The target is a lysozyme from Gammaproteobacteria, possibly one domain of the full protein.

Target sequence: IERKKYSDEEIAQRWVNDIKVAEKCVNDWANGKNLPQGAFEAAVSITFNVGCSKLKYSTLFKHAKNGDIQAMCDQFPRWKYANGKVLRGLEIRRQKERELCLADLHKS

Starting nanobody, numbered sequentially rather than by an antibody scheme: QVQLVESGGGSVQAGGSLRLSCAASGKTSGIFRFGWFRQAPGKEREGVAALKLVGSRTYYADSVKGRFTVSLDNAKNTVYLQMNSLKPEDTALYYCAAGDILSGGGNPFTGYDYWGQGTQVTVSA

Predicted starting complex, target first:
Amino acid sequence: IERKKYSDEEIAQRWVNDIKVAEKCVNDWANGKNLPQGAFEAAVSITFNVGCSKLKYSTLFKHAKNGDIQAMCDQFPRWKYANGKVLRGLEIRRQKERELCLADLHKS
Amino acid sequence: QVQLVESGGGSVQAGGSLRLSCAASGKTSGIFRFGWFRQAPGKEREGVAALKLVGSRTYYADSVKGRFTVSLDNAKNTVYLQMNSLKPEDTALYYCAAGDILSGGGNPFTGYDYWGQGTQVTVSA
Repeated sequence: IERKKYSDEEIAQRWVNDIKVAEKCVNDWANGKNLPQGAFEAAVSITFNVGCSKLKYSTLFKHAKNGDIQAMCDQFPRWKYANGKVLRGLEIRRQKERELCLADLHKS
Repeated sequence: QVQLVESGGGSVQAGGSLRLSCAASGKTSGIFRFGWFRQAPGKEREGVAALKLVGSRTYYADSVKGRFTVSLDNAKNTVYLQMNSLKPEDTALYYCAAGDILSGGGNPFTGYDYWGQGTQVTVSA
């Protein structure tokens, strides 16, 4: 679908807009404005990667809404599948997202 | 690949202003952060200002707070550093950097993957 030629400015604009869509999703469905910064950033990162529709009713977002940040962050590794198979790139990304998600809990 | 091209450097008297630009081009879909760094002769490179796209958050070194402002023009994929009330101590080679939000570990001034060649700012007394 996105095989049309786009200028670098058009590609960049679409990419930045997709980030804002993910932000709105996290704010609307995971209480994003009340999350610690690292948790918010990680939630937006996974939502940007996976899509709002898959995450909006997830256990990950439920923990975020309840303010249980440790439980929220521990959900990231569960999102490592594409087409029923574990993808190493997703597994690595989820681990980094979990680390970012937890970053502010260790700063107390 | 991402290319970063800085412009806008030059010479200015103390108290003056300059605006630096950093145009990003190429495959930018993995870029979530921009940073401005500077290196004066004989000193280590230091972070000056940073912008995270998630939350549109900005960060500044204490030495430039209130004088410098980082911003992004989404339509042009260009990051700006507005430098006001310039001091001789701001004289340095200024670099633009870009990176993934995940590689910095939460630190706004680390983990940058792409770097420009730098633009010189010289502030005379």

Structures and outcomes here are computed, not measured, so every verdict on binding is a prediction.

What happens with tyrosine in place of the nanobody's Ser29 (CDR1) and valine in place of Leu53 (CDR2)?

Prediction: This mutant is more likely to bind, by the model, and becomes the baseline. Ser29 offered a backbone hydrogen bond to target Trp15, whereas Tyr29 lies against Trp15 and Phe48 and hydrogen-bonds to Asp18. Val53 keeps target Trp15 but loses Ile19. An aromatic ring plausibly suits this aromatic patch, though the substitutions share the credit.

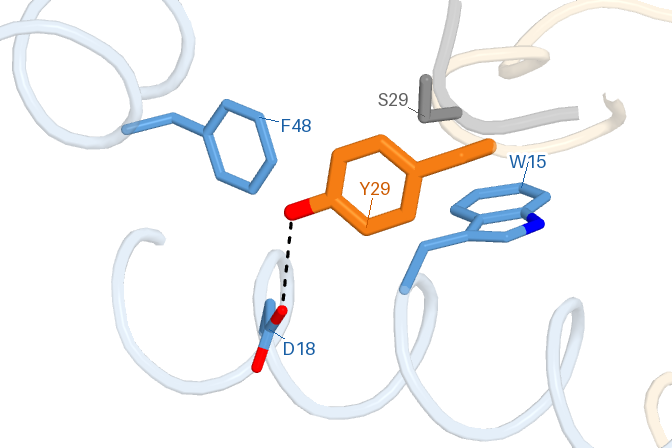
Tyrosine in place of Ser29 beside target Trp15, Asp18 and Phe48, with old side chains gray, new ones orange and target residues blue. Each close-up shows one of several predicted models, with close polar atoms joined by dashes; the discussion ignores those that don't recur across predictions.

What about leucine in place of Val54 (CDR2) and isoleucine in place of Leu102 (CDR3)?

Prediction: The pair is predicted to weaken binding sharply. Leu54 still meets target Phe40, Glu41 and Val44 but loses a backbone hydrogen bond to Gln37. Ile102 adds target Arg93 and Leu100, while binder Phe32 leaves Trp15. The contacts hardly explain so large a drop.

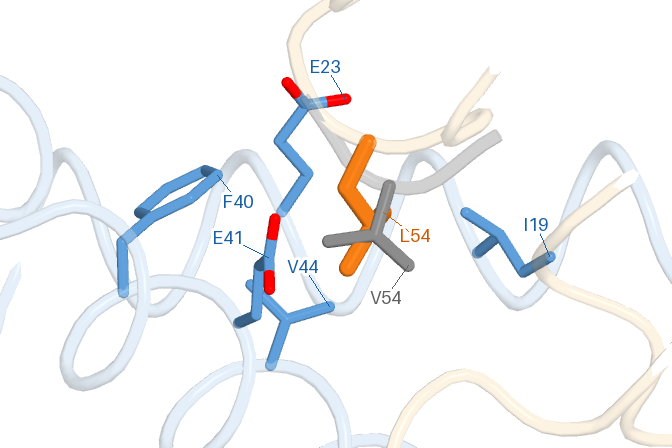
Leucine in place of Val54, near target Phe40, Glu41 and Val44.

Suppose leucine in place of Val54 comes with threonine in place of Gly55?

Prediction: Binding is far less likely, by the model, which finds no reliable pose. Baseline Gly55 hydrogen-bonds to target Glu23 through its backbone. Both Leu54 mutants fare badly, suggesting that leucine fits poorly here, although neither isolates it.

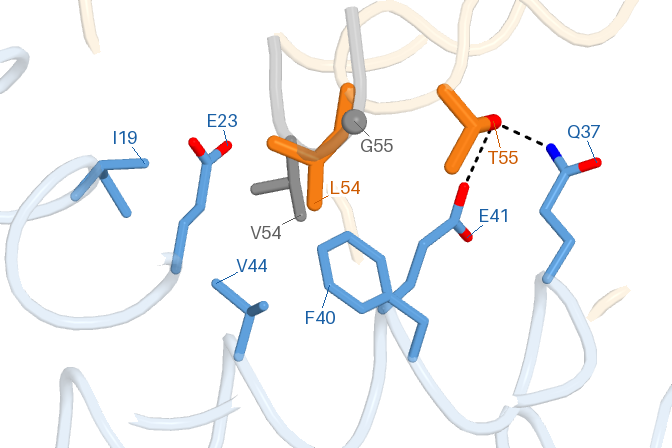
Leucine in place of Val54 and threonine in place of Gly55, near target Glu23, Gln37 and Phe40.

How does CDR3 take lysine in place of Ile101 and tyrosine in place of Leu102?

Prediction: Much weaker binding is predicted. Ile101 rested on target Glu41 and Ser45, but Lys101 only grazes Lys96, a like charge. Tyr102 hydrogen-bonds to target Arg93, yet binder Phe32 loses Ile19 and Phe48, so the disturbance seems to spread to CDR1.

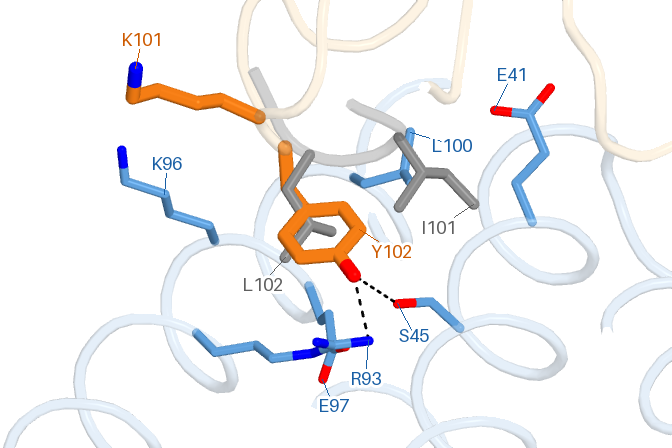
Lysine in place of Ile101 and tyrosine in place of Leu102, near target Glu41, Arg93 and Lys96.

What if CDR2 has isoleucine in place of Val53 and phenylalanine in place of Gly55?

Prediction: The mutant is less likely to bind, by the model. Ile53 adds target Ile19, and Phe55 reaches Phe40 while keeping the backbone bond to Glu23. Binder Phe32 loses Trp15, but the added contacts leave the decline largely unexplained.

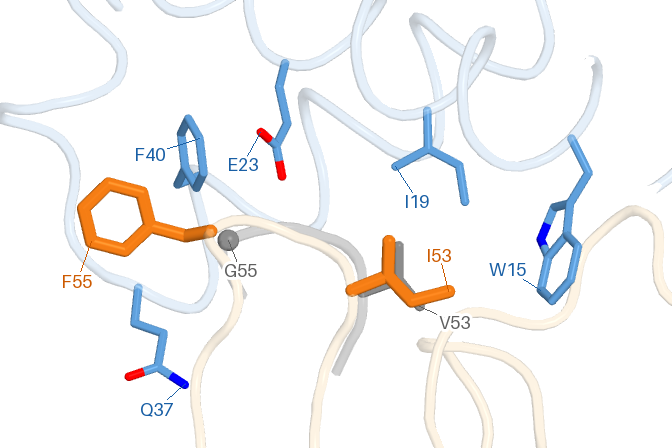
Isoleucine in place of Val53 and phenylalanine in place of Gly55, near target Ile19, Glu23 and Phe40.

What comes of phenylalanine in place of Thr28 (CDR1) and lysine in place of Gly106 (CDR3)?

Prediction: Modelled binding is about unchanged, and the baseline stays. Phe28 gains target Trp15, but binder Tyr29 loses Trp15, Asp18 and Phe48. Lys106 sits against the similarly charged target Lys107. Gains and losses may simply cancel.

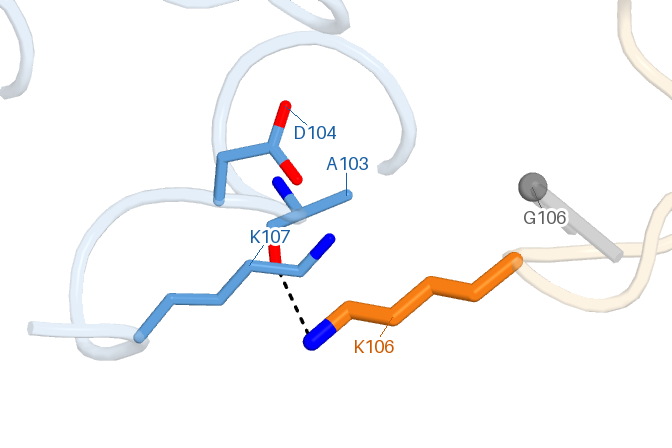
Lysine in place of Gly106 near target Asp104 and Lys107, with the old binder overlaid on the new pose.

Where do we land with alanine in place of Gly30, threonine in place of Ile101 and valine in place of Leu102?

Prediction: Together they are predicted to strengthen binding, and all enter the baseline. Ala30 makes no lasting contact, Thr101 keeps target Glu41, and Val102 adds Leu100 to Lys96 and Glu97. Binder Tyr59 regains a hydrogen bond to Gln37, although Tyr29 loses Asp18 and Phe48. Small, polar threonine may suit its charged neighbor, but no substitution is isolated.

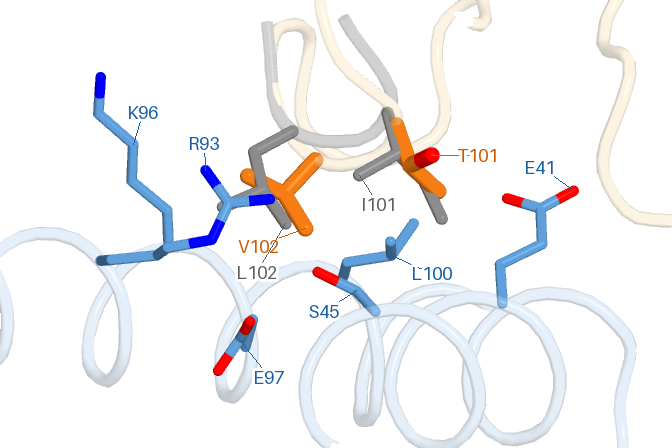
Threonine in place of Ile101 and valine in place of Leu102, near target Glu41, Lys96 and Leu100.

What about isoleucine in place of Phe32, glutamine in place of Tyr59 and tryptophan in place of Asp100?

Prediction: By the model, this mutant is far less likely to bind, and its pose is uncertain. In the baseline, Phe32 covers target Ile19 and Phe48, Tyr59 bonds to Gln37, and Asp100 brushes Arg93. Removing either ring, or adding tryptophan's bulk, could be responsible.

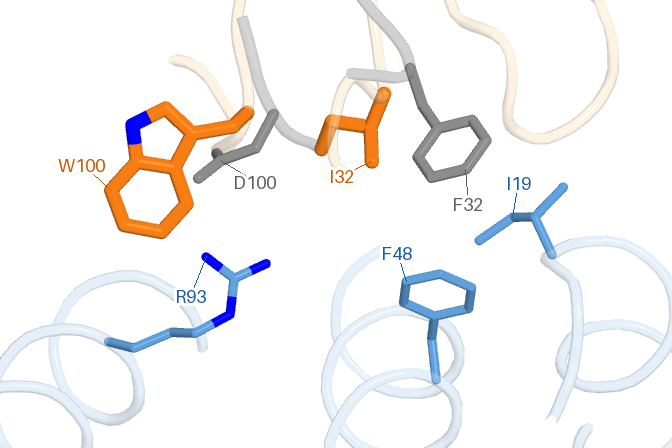
Isoleucine in place of Phe32 and tryptophan in place of Asp100, overlaid on the earlier pose near target Ile19, Phe48 and Arg93.

Suppose we put threonine in place of Arg57 (CDR2), and tyrosine in place of both Val102 and Gly104?

Prediction: Predicted binding falls steeply, with no dependable pose. Arg57 lay against target Gln37 and hydrogen-bonded to it, a reach threonine probably lacks. Gly104 had no stable contact, and the tyrosines' effects cannot be separated out.

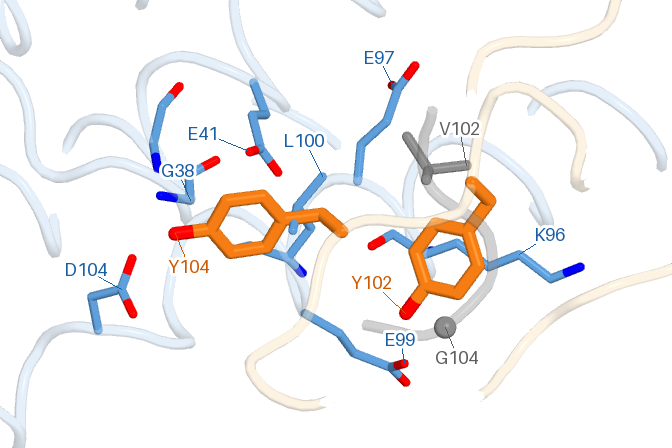
Tyrosine in place of Val102 and Gly104, overlaid on the earlier pose near target Glu41, Lys96 and Leu100.

And threonine in place of Arg57 with isoleucine in place of Thr101?

Prediction: This combination is predicted to weaken binding greatly. Thr57 only skims target Gln37, without the hydrogen bond, while Ile101 keeps Glu41. Earlier baselines carried Ile101, so suspicion falls mainly on the loss of arginine.

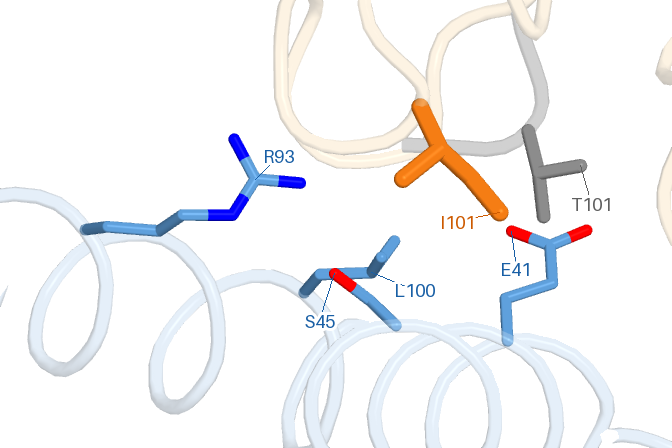
Isoleucine in place of Thr101, near target Glu41 and Ser45.

What of threonine in place of both Arg57 and Gly105 (CDR3)?

Prediction: The model makes binding much less likely and cannot place the nanobody reliably. Gly105 only brushed target Leu100 and Ala103. The thread shared with the previous two mutants is Thr57, which again suggests that target Gln37 needs a longer partner.

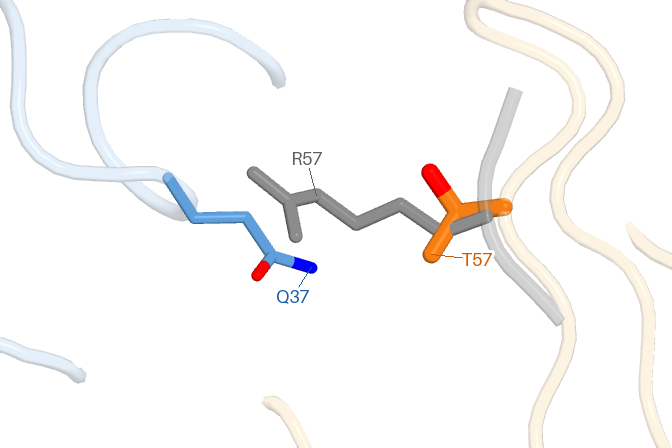
Threonine in place of Arg57, overlaid on the earlier pose beside target Gln37.

How does the nanobody fare with aspartate in place of both Tyr29 and Gly105?

Prediction: Far weaker binding is expected, and no trustworthy pose emerges. Tyr29 rested on target Trp15. A short carboxylate would cover that ring poorly and might be repelled by target Asp18, though Asp105 may also contribute.

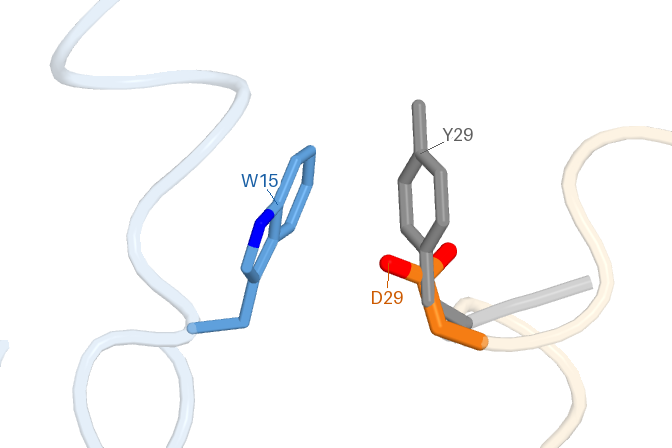
Aspartate in place of Tyr29, overlaid on the earlier pose beside target Trp15.

What about arginine in place of Tyr29 and valine in place of Gly105?

Prediction: The mutant is much less likely to bind, by the model. Arg29 still meets target Trp15 and Val105 gains Leu100, but binder Val54 loses Ile19 and Val102 loses Leu100. Glycine's flexibility may matter at 105, although it is never replaced alone.

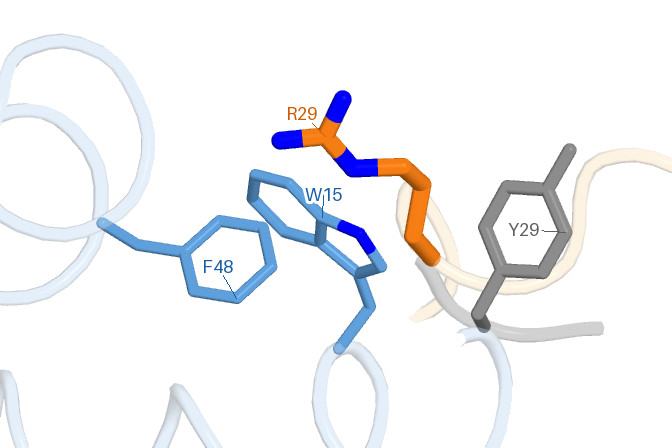
Arginine in place of Tyr29, near target Trp15 and Phe48.

What follows from isoleucine in place of both Val53 and Thr101, with phenylalanine in place of Val102?

Prediction: These substitutions are predicted to weaken binding. Ile53 gains target Trp15, Ile101 adds Leu100, and Phe102 keeps valine's partners. However, binder Val54 loses Ile19 and Tyr59 loses its bond to Gln37, so the extra bulk may unsettle CDR2.

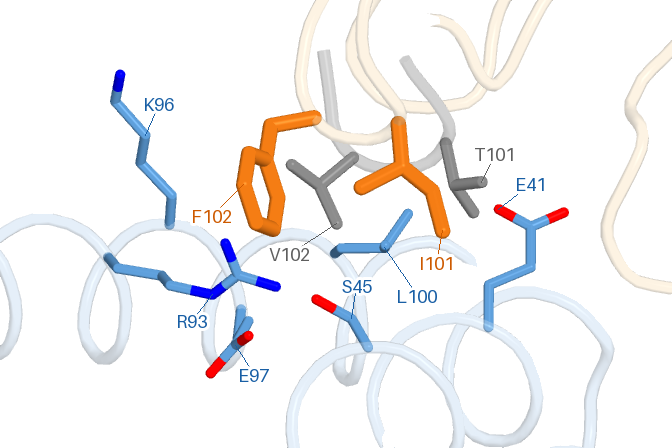
Isoleucine in place of Thr101 and phenylalanine in place of Val102, near target Glu41, Lys96 and Leu100.

Suppose CDR2 carries tyrosine in place of Gly55 and phenylalanine in place of Arg57?

Prediction: Binding becomes far less likely, by the model, and the pose is unresolved. Phenylalanine's side chain cannot reproduce arginine's hydrogen bond to target Gln37, and tyrosine may strain the backbone that faces Glu23.

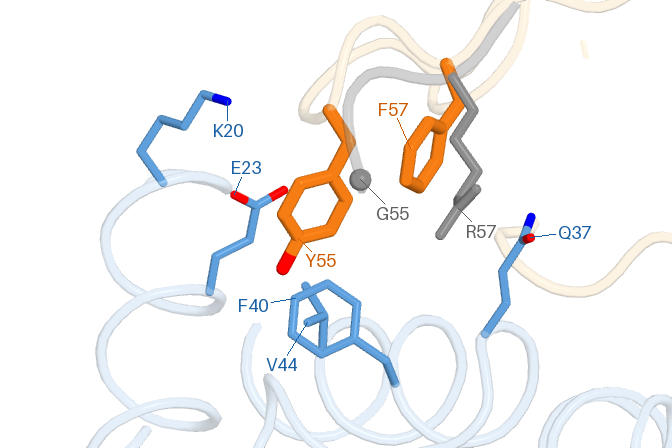
Tyrosine in place of Gly55 and phenylalanine in place of Arg57, overlaid on the earlier pose near target Glu23 and Gln37.

What happens with histidine in place of Phe32 and isoleucine in place of Val54?

Prediction: The modelled likelihood of binding barely moves, so the baseline stands. His32 keeps target Ile19 and Phe48 and adds a hydrogen bond to Trp15, suggesting that another flat ring can serve. Ile54 holds target Glu41 and Val44 but loses Ile19 and Phe40, perhaps offsetting that gain.

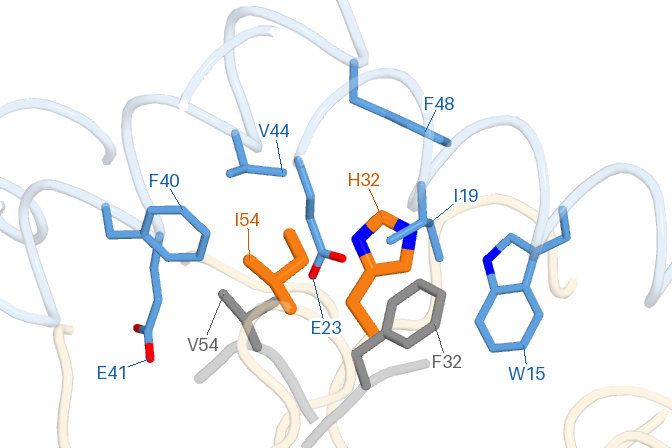
Histidine in place of Phe32 and isoleucine in place of Val54, near target Trp15, Ile19 and Val44.

What about glycine in place of Ala30 and tyrosine in place of Val102?

Prediction: Stronger binding is predicted, and both join the baseline. Tyr102 trades target Leu100 for Arg93 while keeping Lys96 and Glu97, whose long side chains can rest against a ring. With Gly30 restored, binder Tyr29 recovers Asp18 and Phe48. Tyr102 also appeared in two much poorer mutants, so its value seems to depend on the accompanying substitutions.

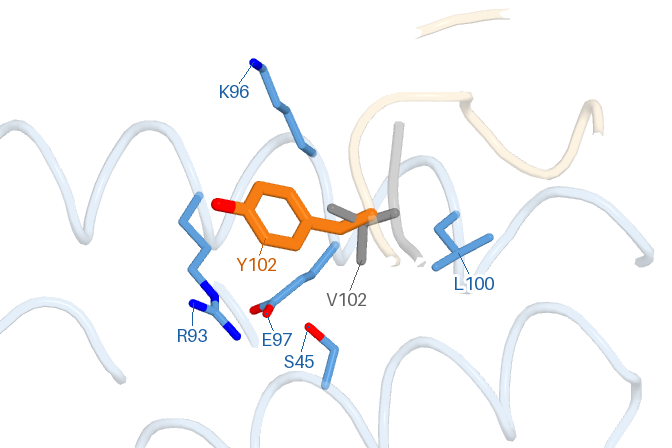
Tyrosine in place of Val102, near target Arg93, Lys96 and Glu97.

How about isoleucine in place of Gly30, leucine in place of Phe32 and asparagine in place of Lys52 (CDR2)?

Prediction: The trio is predicted to weaken binding severely, leaving no credible pose. Neutral asparagine cannot form Lys52's salt bridge with target Glu41, and leucine lacks the ring that met Trp15, Ile19 and Phe48. The individual costs are unknown.

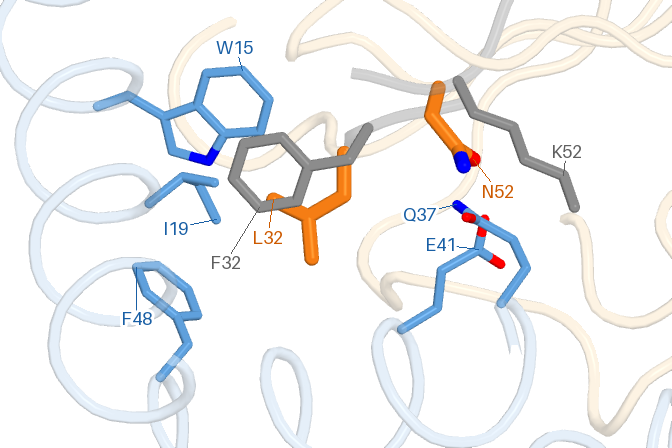
Leucine in place of Phe32 and asparagine in place of Lys52, near target Trp15, Glu41 and Phe48.

What if we have isoleucine in place of Val53 and lysine in place of Tyr102?

Prediction: By the model, this mutant is far less likely to bind. Ile53 settles on target Ile19, but Lys102 scarcely reaches Arg93 and Lys96, and binder Thr101 loses Glu41. Repulsion between positive charges is a plausible cause.

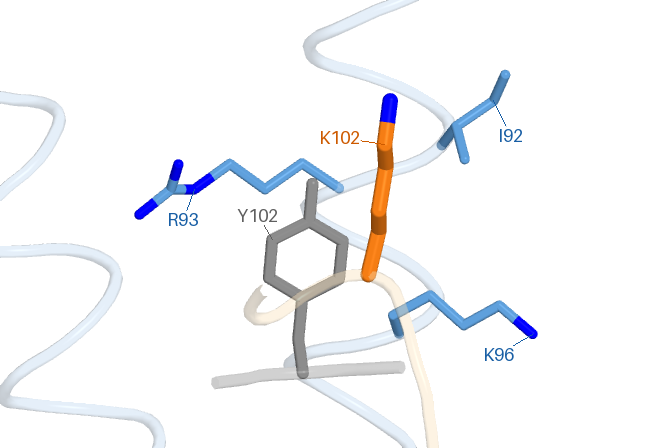
Lysine in place of Tyr102 near target Arg93 and Lys96, with the old binder overlaid on the new pose.

The best design is therefore the baseline carrying Tyr29, Val53, Thr101 and Tyr102, with Gly30 restored. By the model, it is far more likely to bind than the starting nanobody, and its interface is predicted with confidence.

Final sequence: QVQLVESGGGSVQAGGSLRLSCAASGKTYGIFRFGWFRQAPGKEREGVAALKVVGSRTYYADSVKGRFTVSLDNAKNTVYLQMNSLKPEDTALYYCAAGDTYSGGGNPFTGYDYWGQGTQVTVSA

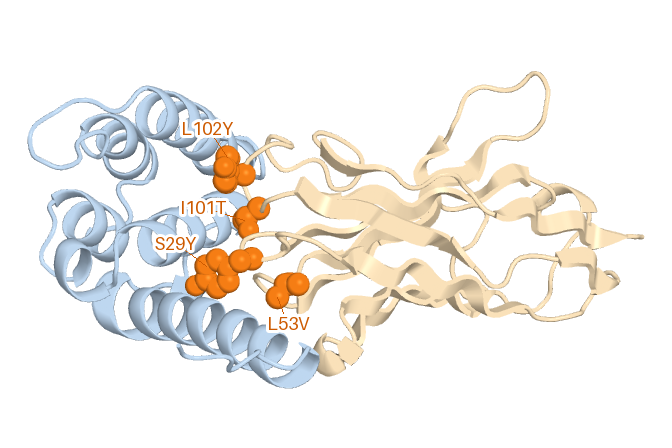
The final complex, with the target pale blue, the binder pale orange and side chains that differ from the start as orange spheres.

So what does this target want? The predictions favor rings at binder positions 29 and 32 against target Trp15, Ile19 and Phe48, with tyrosine at 29 also bonding to Asp18. In CDR2 they favor Lys52 paired with target Glu41, compact valines at 53 and 54, Gly55 with its backbone facing Glu23, and Arg57 and Tyr59 hydrogen-bonding to Gln37. In CDR3 they favor a small threonine at 101 beside target Glu41 and Ser45, and tyrosine at 102 along Arg93, Lys96 and Glu97.

They disfavor charge at 29, aliphatic side chains at 32, isoleucine at 53, leucine at 54, lysine at 101 or 102, and replacing Gly55, Arg57 or Gly105. Each of these preferences is inferred from substitutions made in combination.